# Fitting a minibinder to Sutterella ImpA

The chosen site on protein ImpA from Sutterella posed a mixed chemical problem. Its strands presented aromatic and aliphatic side chains, with charged residues among and around them. A binder had to cover the nonpolar surface while offering partners to any polar groups it shielded from water.

Target: MDCLAIAEVEMTASCGFPSPAMDYRVDELDVASYFVREPAATYIVTARGDSMIEAGILDGDKLFVDRSLEPRNGDIVLAFFDGSFTVKRLVLKNGRPELHPENSSGKYSVLRPDPESLSIEGVVVSCGRTFRR

Starting binder: MSREERIEEIKKLLEEPPEEFMEKYKKMMEKRKKEKGLEEEEVEAEIKAAEAALRNGNGDLLRLAIAMEEVGEDSDVEPPEFYPAFARNAQ

Structure prediction before any mutation:
Amino acid sequence: MDCLAIAEVEMTASCGFPSPAMDYRVDELDVASYFVREPAATYIVTARGDSMIEAGILDGDKLFVDRSLEPRNGDIVLAFFDGSFTVKRLVLKNGRPELHPENSSGKYSVLRPDPESLSIEGVVVSCGRTFRR
Amino acid sequence: MSREERIEEIKKLLEEPPEEFMEKYKKMMEKRKKEKGLEEEEVEAEIKAAEAALRNGNGDLLRLAIAMEEVGEDSDVEPPEFYPAFARNAQ
């Protein structure tokens, strides 16, 4: 990739990413690189549920997950733990990971996995939402 | 299968070398073929798309999508759908 601006987003998306069916239509590919710095290392998943609603992530949002980034304290991460994939705020206490929901309803609790039982699948760098049907 | 064994199988799926991964993926597609009544041509197209994803450096995305599919509705995310353009662009 080199010097193309928004128009290159369309070309890069055509060259580098498979599109999800409905939520990855041509118009979304046109803006994909606006939300993504490293397309070759970035995946799109769809958020389910509301555990991160106070971080602005709603059910159905597209999450741009960058696997090339080293997770840091305060990042929102996609992680595999205890048999499921979860999206949470990573909090590192003395080098030990905690996964924090951001929903004050009381429905979700902080997860404190053993590091060996946790697989961080990438850092959520942005999210997208459409309002048009 | 125990919950711990299922978790370990998913971890292996995320980390396996491409050859072993493709063997497991083909078995999974045969299972889906029976469950959903897919035609042989549809299964072949999916296998070709998976092979293309591995060649194009999209193997990590494919593994993640399959792992999310195996986990199902217990996750905070839905798996991405594979775009048929993988198969078309692999020609």
């Amino acid at each position: 990739m080199d010097c193309l601006a928004i128009a290159e987003v369309e070309m890069t998306a055509s060259c580098g990413f498979p599109s999800p069916a409905m939520d990855y239509r041509v118009d979304e590919l046109d803006v994909a690189s606006y939300f993504v710095r490293e397309p070759a290392a970035t995946y799109i998943v769809t958020a389910r549920g509301d555990s991160m609603i106070e971080a602005g992530i709603l059910d159905g949002d597209k999450l741009f997950v960058d696997r090339s980034l080293e997770p840091r304290n305060g990042d929102i991460v996609l992680a595999f733990f205890d048999g499921s994939f979860t999206v949470k705020r990573l909090v590192l206490k003395n080098g030990r990971p905690e996964l924090h929901p951001e929903n004050s309803s009381g429905k979700y609790s902080v997860l404190r996995p053993d590091p060996e039982s946790l697989s961080i699948e990438g850092v959520v760098v942005s999210c997208g939402r459409t309002f048009r049907r | 299968m125990s919950r711990e064994e299922r978790i370990e199988e998913i971890k292996k799926l995320l980390e396996e070398p491409p050859e072993e991964f493709m063997e497991k993926y083909k078995k999974m597609m045969e299972k889906r073929k029976k469950e959903k009544g897919l035609e042989e041509e549809e299964v072949e197209a999916e296998i070709k798309a998976a092979e293309a994803a591995l060649r194009n450096g999209n193997g990590d995305l494919l593994r993640l999508a399959i792992a999310m599919e195996e986990v199902g509705e217990d996750s905070d995310v839905e798996p991405p759908e594979f775009y048929p353009a993988f198969a078309r662009n692999a020609q």

All structures and outcomes here were computed rather than measured. Each round mutated the reference, meaning the best design so far, beginning with this 91-residue minibinder.

## The binder's long loop and two contacting helices

In round 1, the complex bearing D76Q was predicted to be looser than the reference. Asp76, in the binder's long loop, had formed a salt bridge with target Lys88 and hydrogen bonds with target Arg48, Phe85, Thr86 and Val87. Glutamine, longer and neutral, probably fitted this network poorly, although the variant could not be placed reliably.

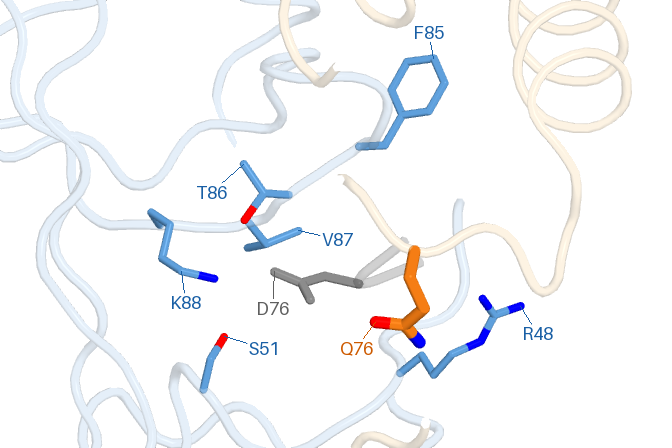
D76Q overlaid on the reference pose near target Arg48, Thr86 and Lys88, with the old side chain gray, the new one orange and target residues blue. Here and below, any dashes link polar atoms that lie close in one sampled model; a bond that most other predictions lack is treated as absent in the text.

Round 2 examined L14I with Y83W, and the prediction was essentially unchanged binding. Binder Leu14, in helix 1, had only grazed target Phe85 and Glu121, and binder Tyr83, in the loop, had no consistent contact. The variant's pose was uncertain, and neither mutation was kept.

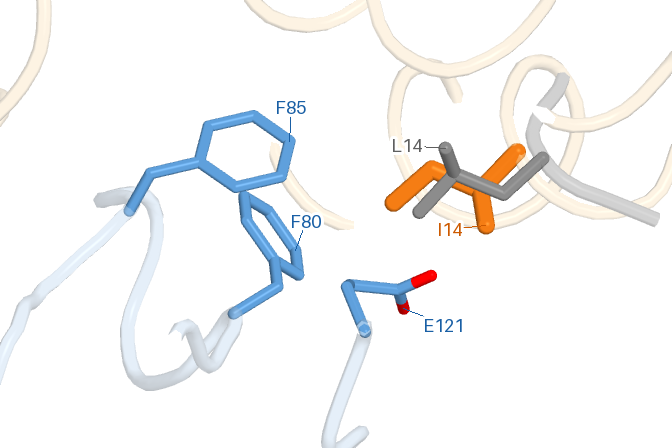
L14I beside target Phe80, Phe85 and Glu121.

In round 3, L61H with E73W seemed to diminish predicted affinity. Binder Leu61, in helix 4, had rested on target Tyr43, while the backbone of binder Glu73 bonded to target Arg48. Histidine's polarity or tryptophan's bulk could have been responsible, but no dependable structure emerged.

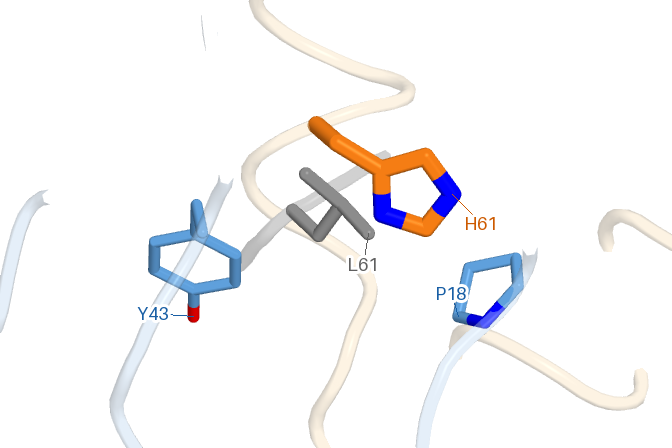
L61H overlaid on the reference pose near target Pro18 and Tyr43.

All told, round 4's variant, L64N with D76F, was expected to bind more weakly. Binder Leu64, in helix 4, had lain against target Tyr43, Phe85 and Glu121. The new contacts were uncertain, but the pair put a polar amide at a largely aromatic patch and removed the charge that paired with target Lys88.

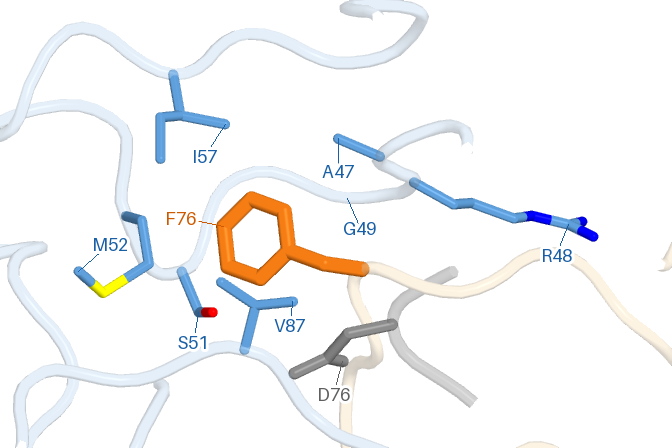
D76F among target Arg48, Met52, Ile57 and Val87.

In round 5, D76F with E78D was predicted to weaken binding. Binder Glu78, in the loop, had touched target Thr46 and shared a backbone hydrogen bond with it. No reliable pose showed what shortening it did, but every variant lacking binder Asp76 had lost ground, suggesting that this aspartate mattered.

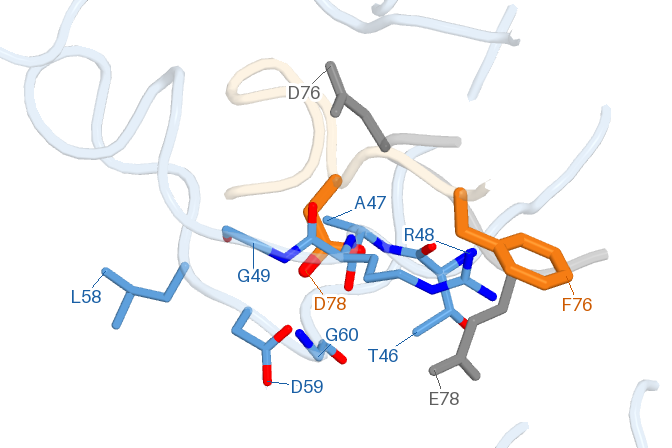
D76F and E78D overlaid on the reference pose near target Thr46, Arg48 and Asp59.

The modelled complex with S75F and F86L, in round 6, was likely looser than the reference. Binder Ser75 had hydrogen-bonded to target Arg48 and the backbone of target Phe85, whereas binder Phe86 had no lasting contact. Trading a small hydroxyl for a ring was the more plausible cause, though the pose remained unresolved.

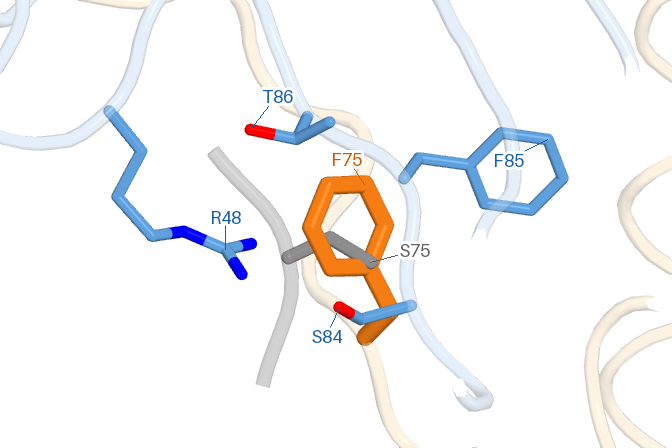
S75F overlaid on the reference pose near target Arg48, Ser84 and Phe85.

## The target's aromatic patch and its borders

Round 7 examined R3K with M68I, and the prediction was enhanced binding. In helix 1, binder Lys3 retained arginine's salt bridge to target Asp82 but not its hydrogen bond to that residue's backbone. In helix 4, binder Ile68 still met target Phe85 but lost methionine's contact with target Val45. Elsewhere, binder Glu78 exchanged packing against target Thr46 for a salt bridge with target Arg48, and binder Pro80 reached target Ile44. The loop may have settled more favorably, but neither mutation could be credited alone. This variant became the reference.

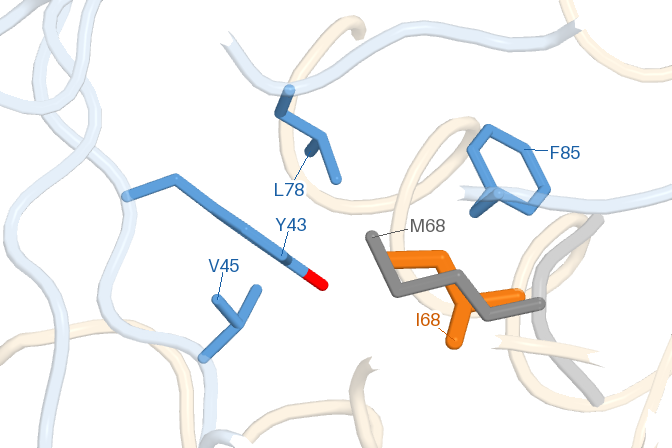
M68I beside target Tyr43, Val45, Leu78 and Phe85.

In round 8, I10L with L64A appeared to diminish computed affinity sharply. Binder Ile10, in helix 1, had contacted target Phe80 and Phe85, while binder Leu64 spanned target Tyr43, Arg67, Leu78, Phe85 and Glu121. Alanine may have left a cavity, and leucine may have fitted poorly at position 10; no trustworthy pose distinguished these possibilities.

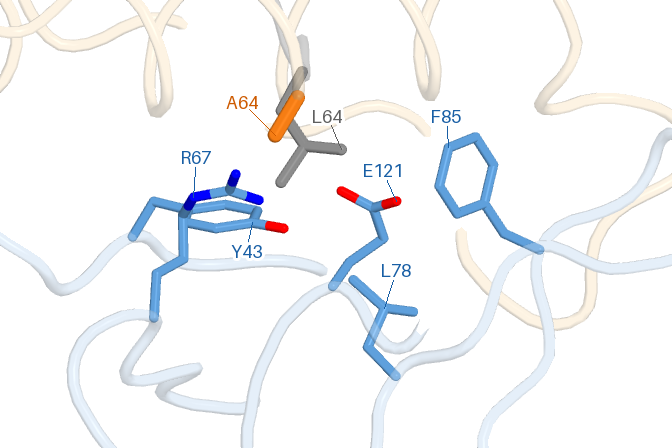
L64A facing target Tyr43, Leu78, Phe85 and Glu121.

Overall, round 9's variant, I10A with P80I, was expected to bind more weakly. Alanine offered less surface to target Phe80 and Phe85, and replacing binder Pro80, which had rested on target Tyr43 and Ile44, probably loosened the loop. The new arrangement was uncertain.

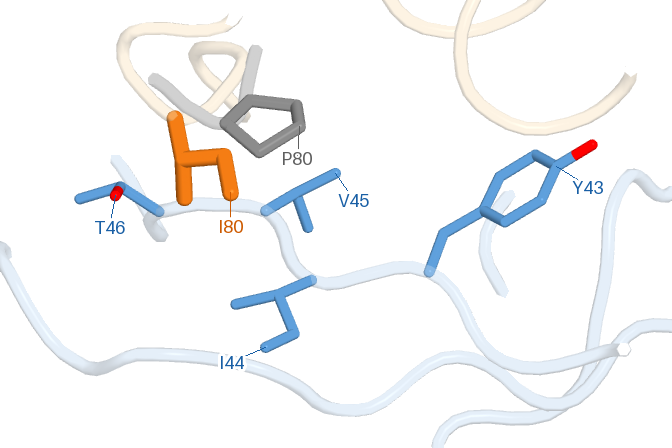
P80I alongside target Tyr43, Ile44, Val45 and Thr46.

In round 10, G72L with E78Q was predicted to weaken binding greatly. Both loop residues had engaged target Arg48, binder Gly72 through its backbone and binder Glu78 through its charge. With no reliable pose, lost backbone freedom and lost charge both remained possible causes.

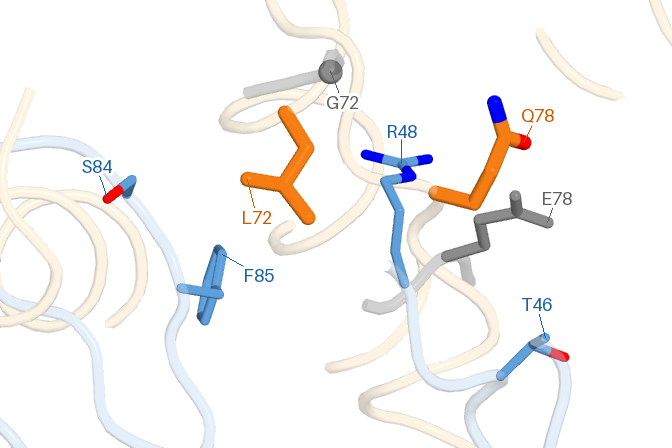
E78Q and G72L overlaid on the reference pose near target Thr46, Arg48 and Phe85.

In round 11, the complex bearing I10Y was predicted to be tighter than the reference. Binder Tyr10 preserved the packing against target Phe80 and Phe85 and added hydrogen bonds to target Ser119 and Glu121. Tyrosine apparently suited this boundary because its ring met aromatic neighbors while its hydroxyl reached polar ones. Binder Arg6 also gained a bond to the backbone of target Gly83, although binder Gly72 lost its bond to target Arg48, and binder Ala67 and Val71 eased off target Phe85. The mutation was carried forward.

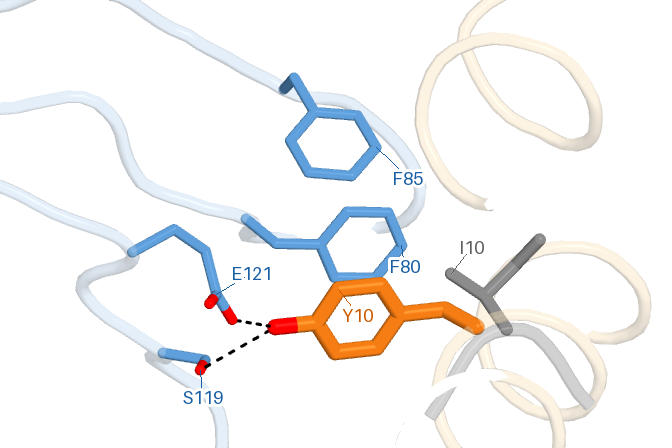
I10Y among target Phe80, Phe85, Ser119 and Glu121.

Round 12 examined K3R with E78Y, and the prediction was greatly reduced binding. Binder Lys3 had paired with target Asp82, as arginine did originally. Suspicion therefore fell more on placing a bulky ring where binder Glu78 had fitted against target Thr46 and Arg48, though no firm pose confirmed this.

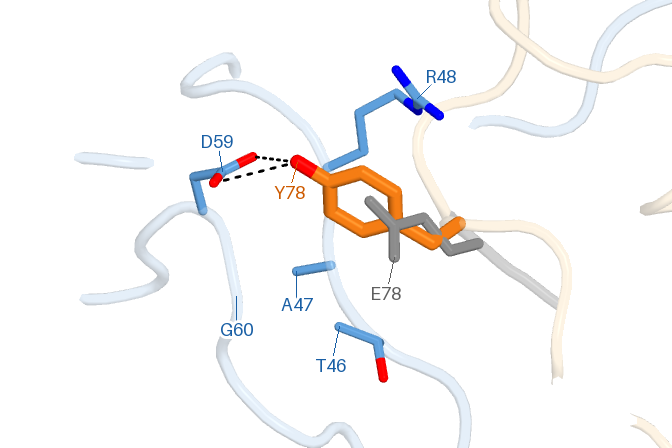
E78Y near target Thr46, Arg48 and Asp59.

In round 13, Y10L seemed to diminish predicted affinity severely. The variant's placement was uncertain, but leucine lacked both the ring that had met target Phe80 and Phe85 and the hydroxyl needed for target Ser119 and Glu121. Hydrophobicity alone apparently could not substitute for them.

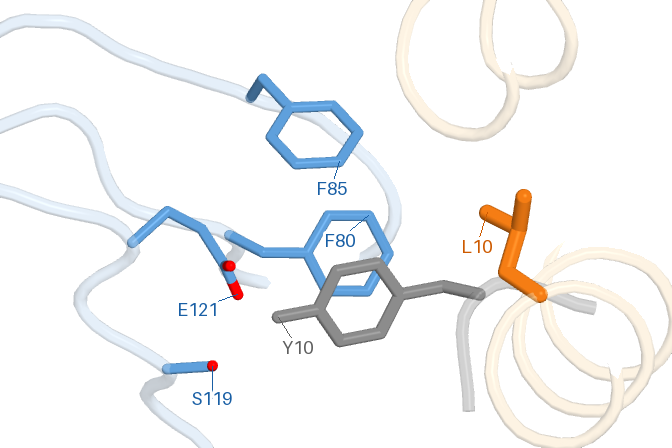
Y10L beside target Phe80, Phe85, Ser119 and Glu121.

## Around target Arg48, Arg67 and Thr42

Taken together, A67E and E78N in round 14 were expected to weaken binding. Binder Glu67, in helix 4, packed against target Phe85, which alanine had only brushed. Binder Asn78 kept the backbone bond to target Thr46 but lost glutamate's packing there and against target Arg48. Meanwhile, target Arg67 lost contact with binder Leu61 and Leu64 and lay near the like-charged binder Arg63. Either reduced packing or repulsion could have contributed.

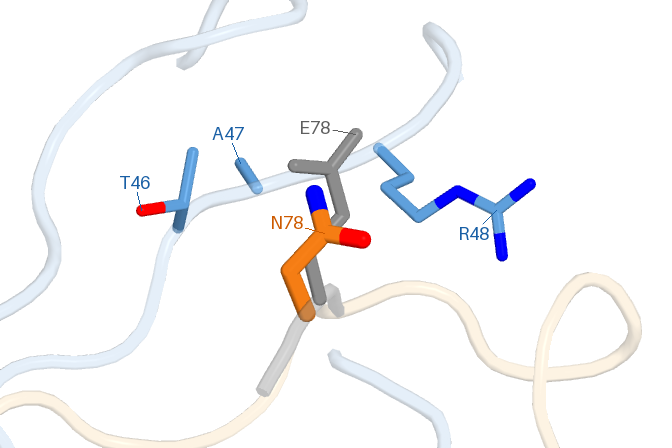
E78N next to target Thr46, Ala47 and Arg48.

In round 15, D60F with E78P was predicted to weaken binding greatly. Binder Asp60, in helix 4, had by then scarcely reached target Arg67. Proline, lacking an amide hydrogen, may have broken the backbone pairing between binder position 78 and target Thr46, but the pose was unreliable and phenylalanine could also have contributed.

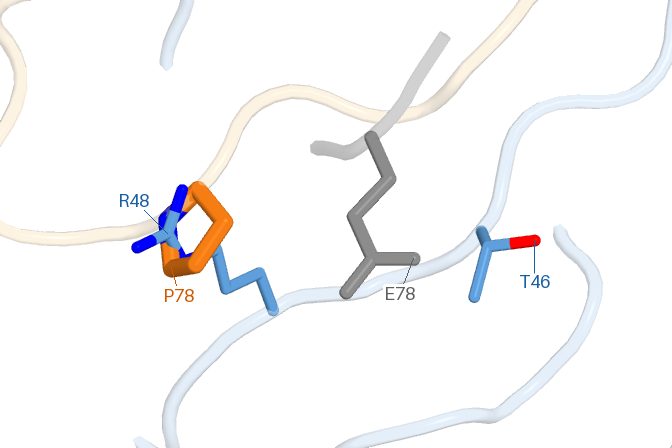
E78P overlaid on the reference pose near target Thr46 and Arg48.

In round 16, the complex bearing D60E and E70V was predicted to be far tighter than the reference. Binder Glu60 packed against target Arg67 and formed a salt bridge, presumably helped by its extra methylene. Binder Asn58 gained contacts with target Ala40 and Ala41, as did binder Leu61 with target Thr42. Binder position 70, also in helix 4, had no consistent contact before or after, although an indirect contribution remained possible. Both mutations entered the reference.

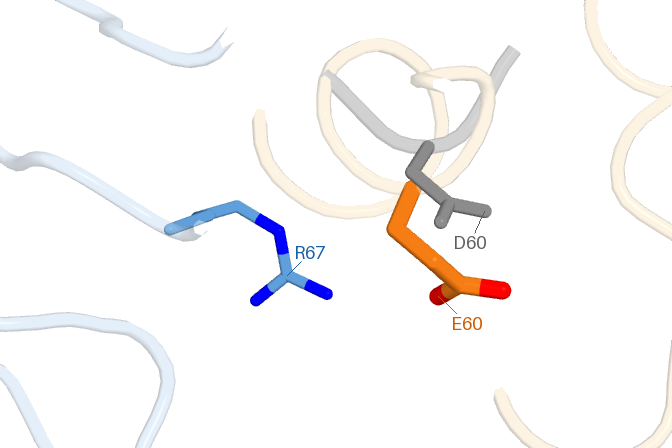
D60E facing target Arg67.

Round 17 examined G72A with A87Y, and the prediction was much weaker binding. Binder Gly72 had only skimmed target Phe85, while binder Ala87 nestled against target Pro39 and Thr42, pairing backbones with the latter. Tyrosine may have crowded that pairing, or alanine may have strained the loop; the variant could not be positioned with confidence.

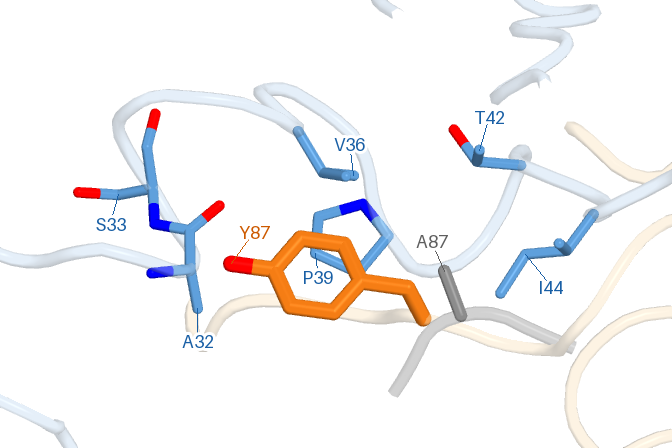
A87Y overlaid on the reference pose near target Val36, Pro39, Thr42 and Ile44.

## The interface as a whole

The best design came from round 16. It carried R3K, I10Y, D60E, M68I and E70V and was predicted to bind far better than the starting binder.

Final binder: MSKEERIEEYKKLLEEPPEEFMEKYKKMMEKRKKEKGLEEEEVEAEIKAAEAALRNGNGELLRLAIAIEVVGEDSDVEPPEFYPAFARNAQ

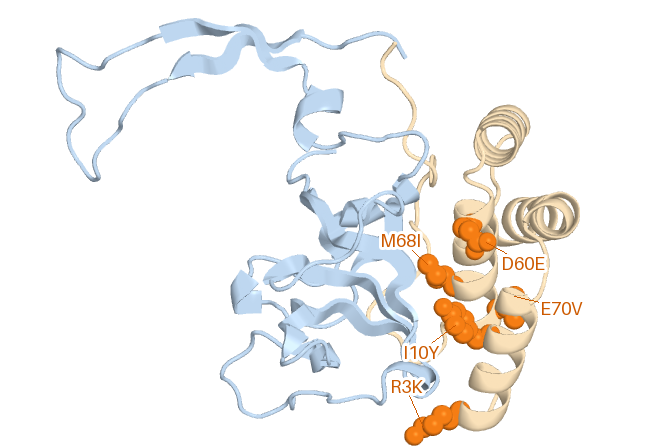
The final complex, with the target pale blue, the binder pale orange and side chains that differ from the start as orange spheres.

The predictions favored nonpolar packing bordered by polar groups of suitable reach. The clearest case, supported by single mutations, was tyrosine at binder position 10, joining target Phe80 and Phe85 to target Ser119 and Glu121. Binder Leu61, Leu64 and Ile68 together covered target Tyr43 and Phe85, while binder Lys3 and Glu60 complemented the charges of target Asp82 and Arg67. Along the binder's loop, the predictions favored Asp76 for target Lys88, a small polar Ser75, and Glu78 and Ala87 pairing with the target's backbone.

They disfavored replacing binder Asp76 or exchanging binder Tyr10 for leucine. On the less certain evidence of paired mutations, they also argued against making the contacting leucines of helix 4 smaller or more polar, replacing binder Gly72, Glu78 or Pro80, and putting bulky rings at binder positions 75 and 87.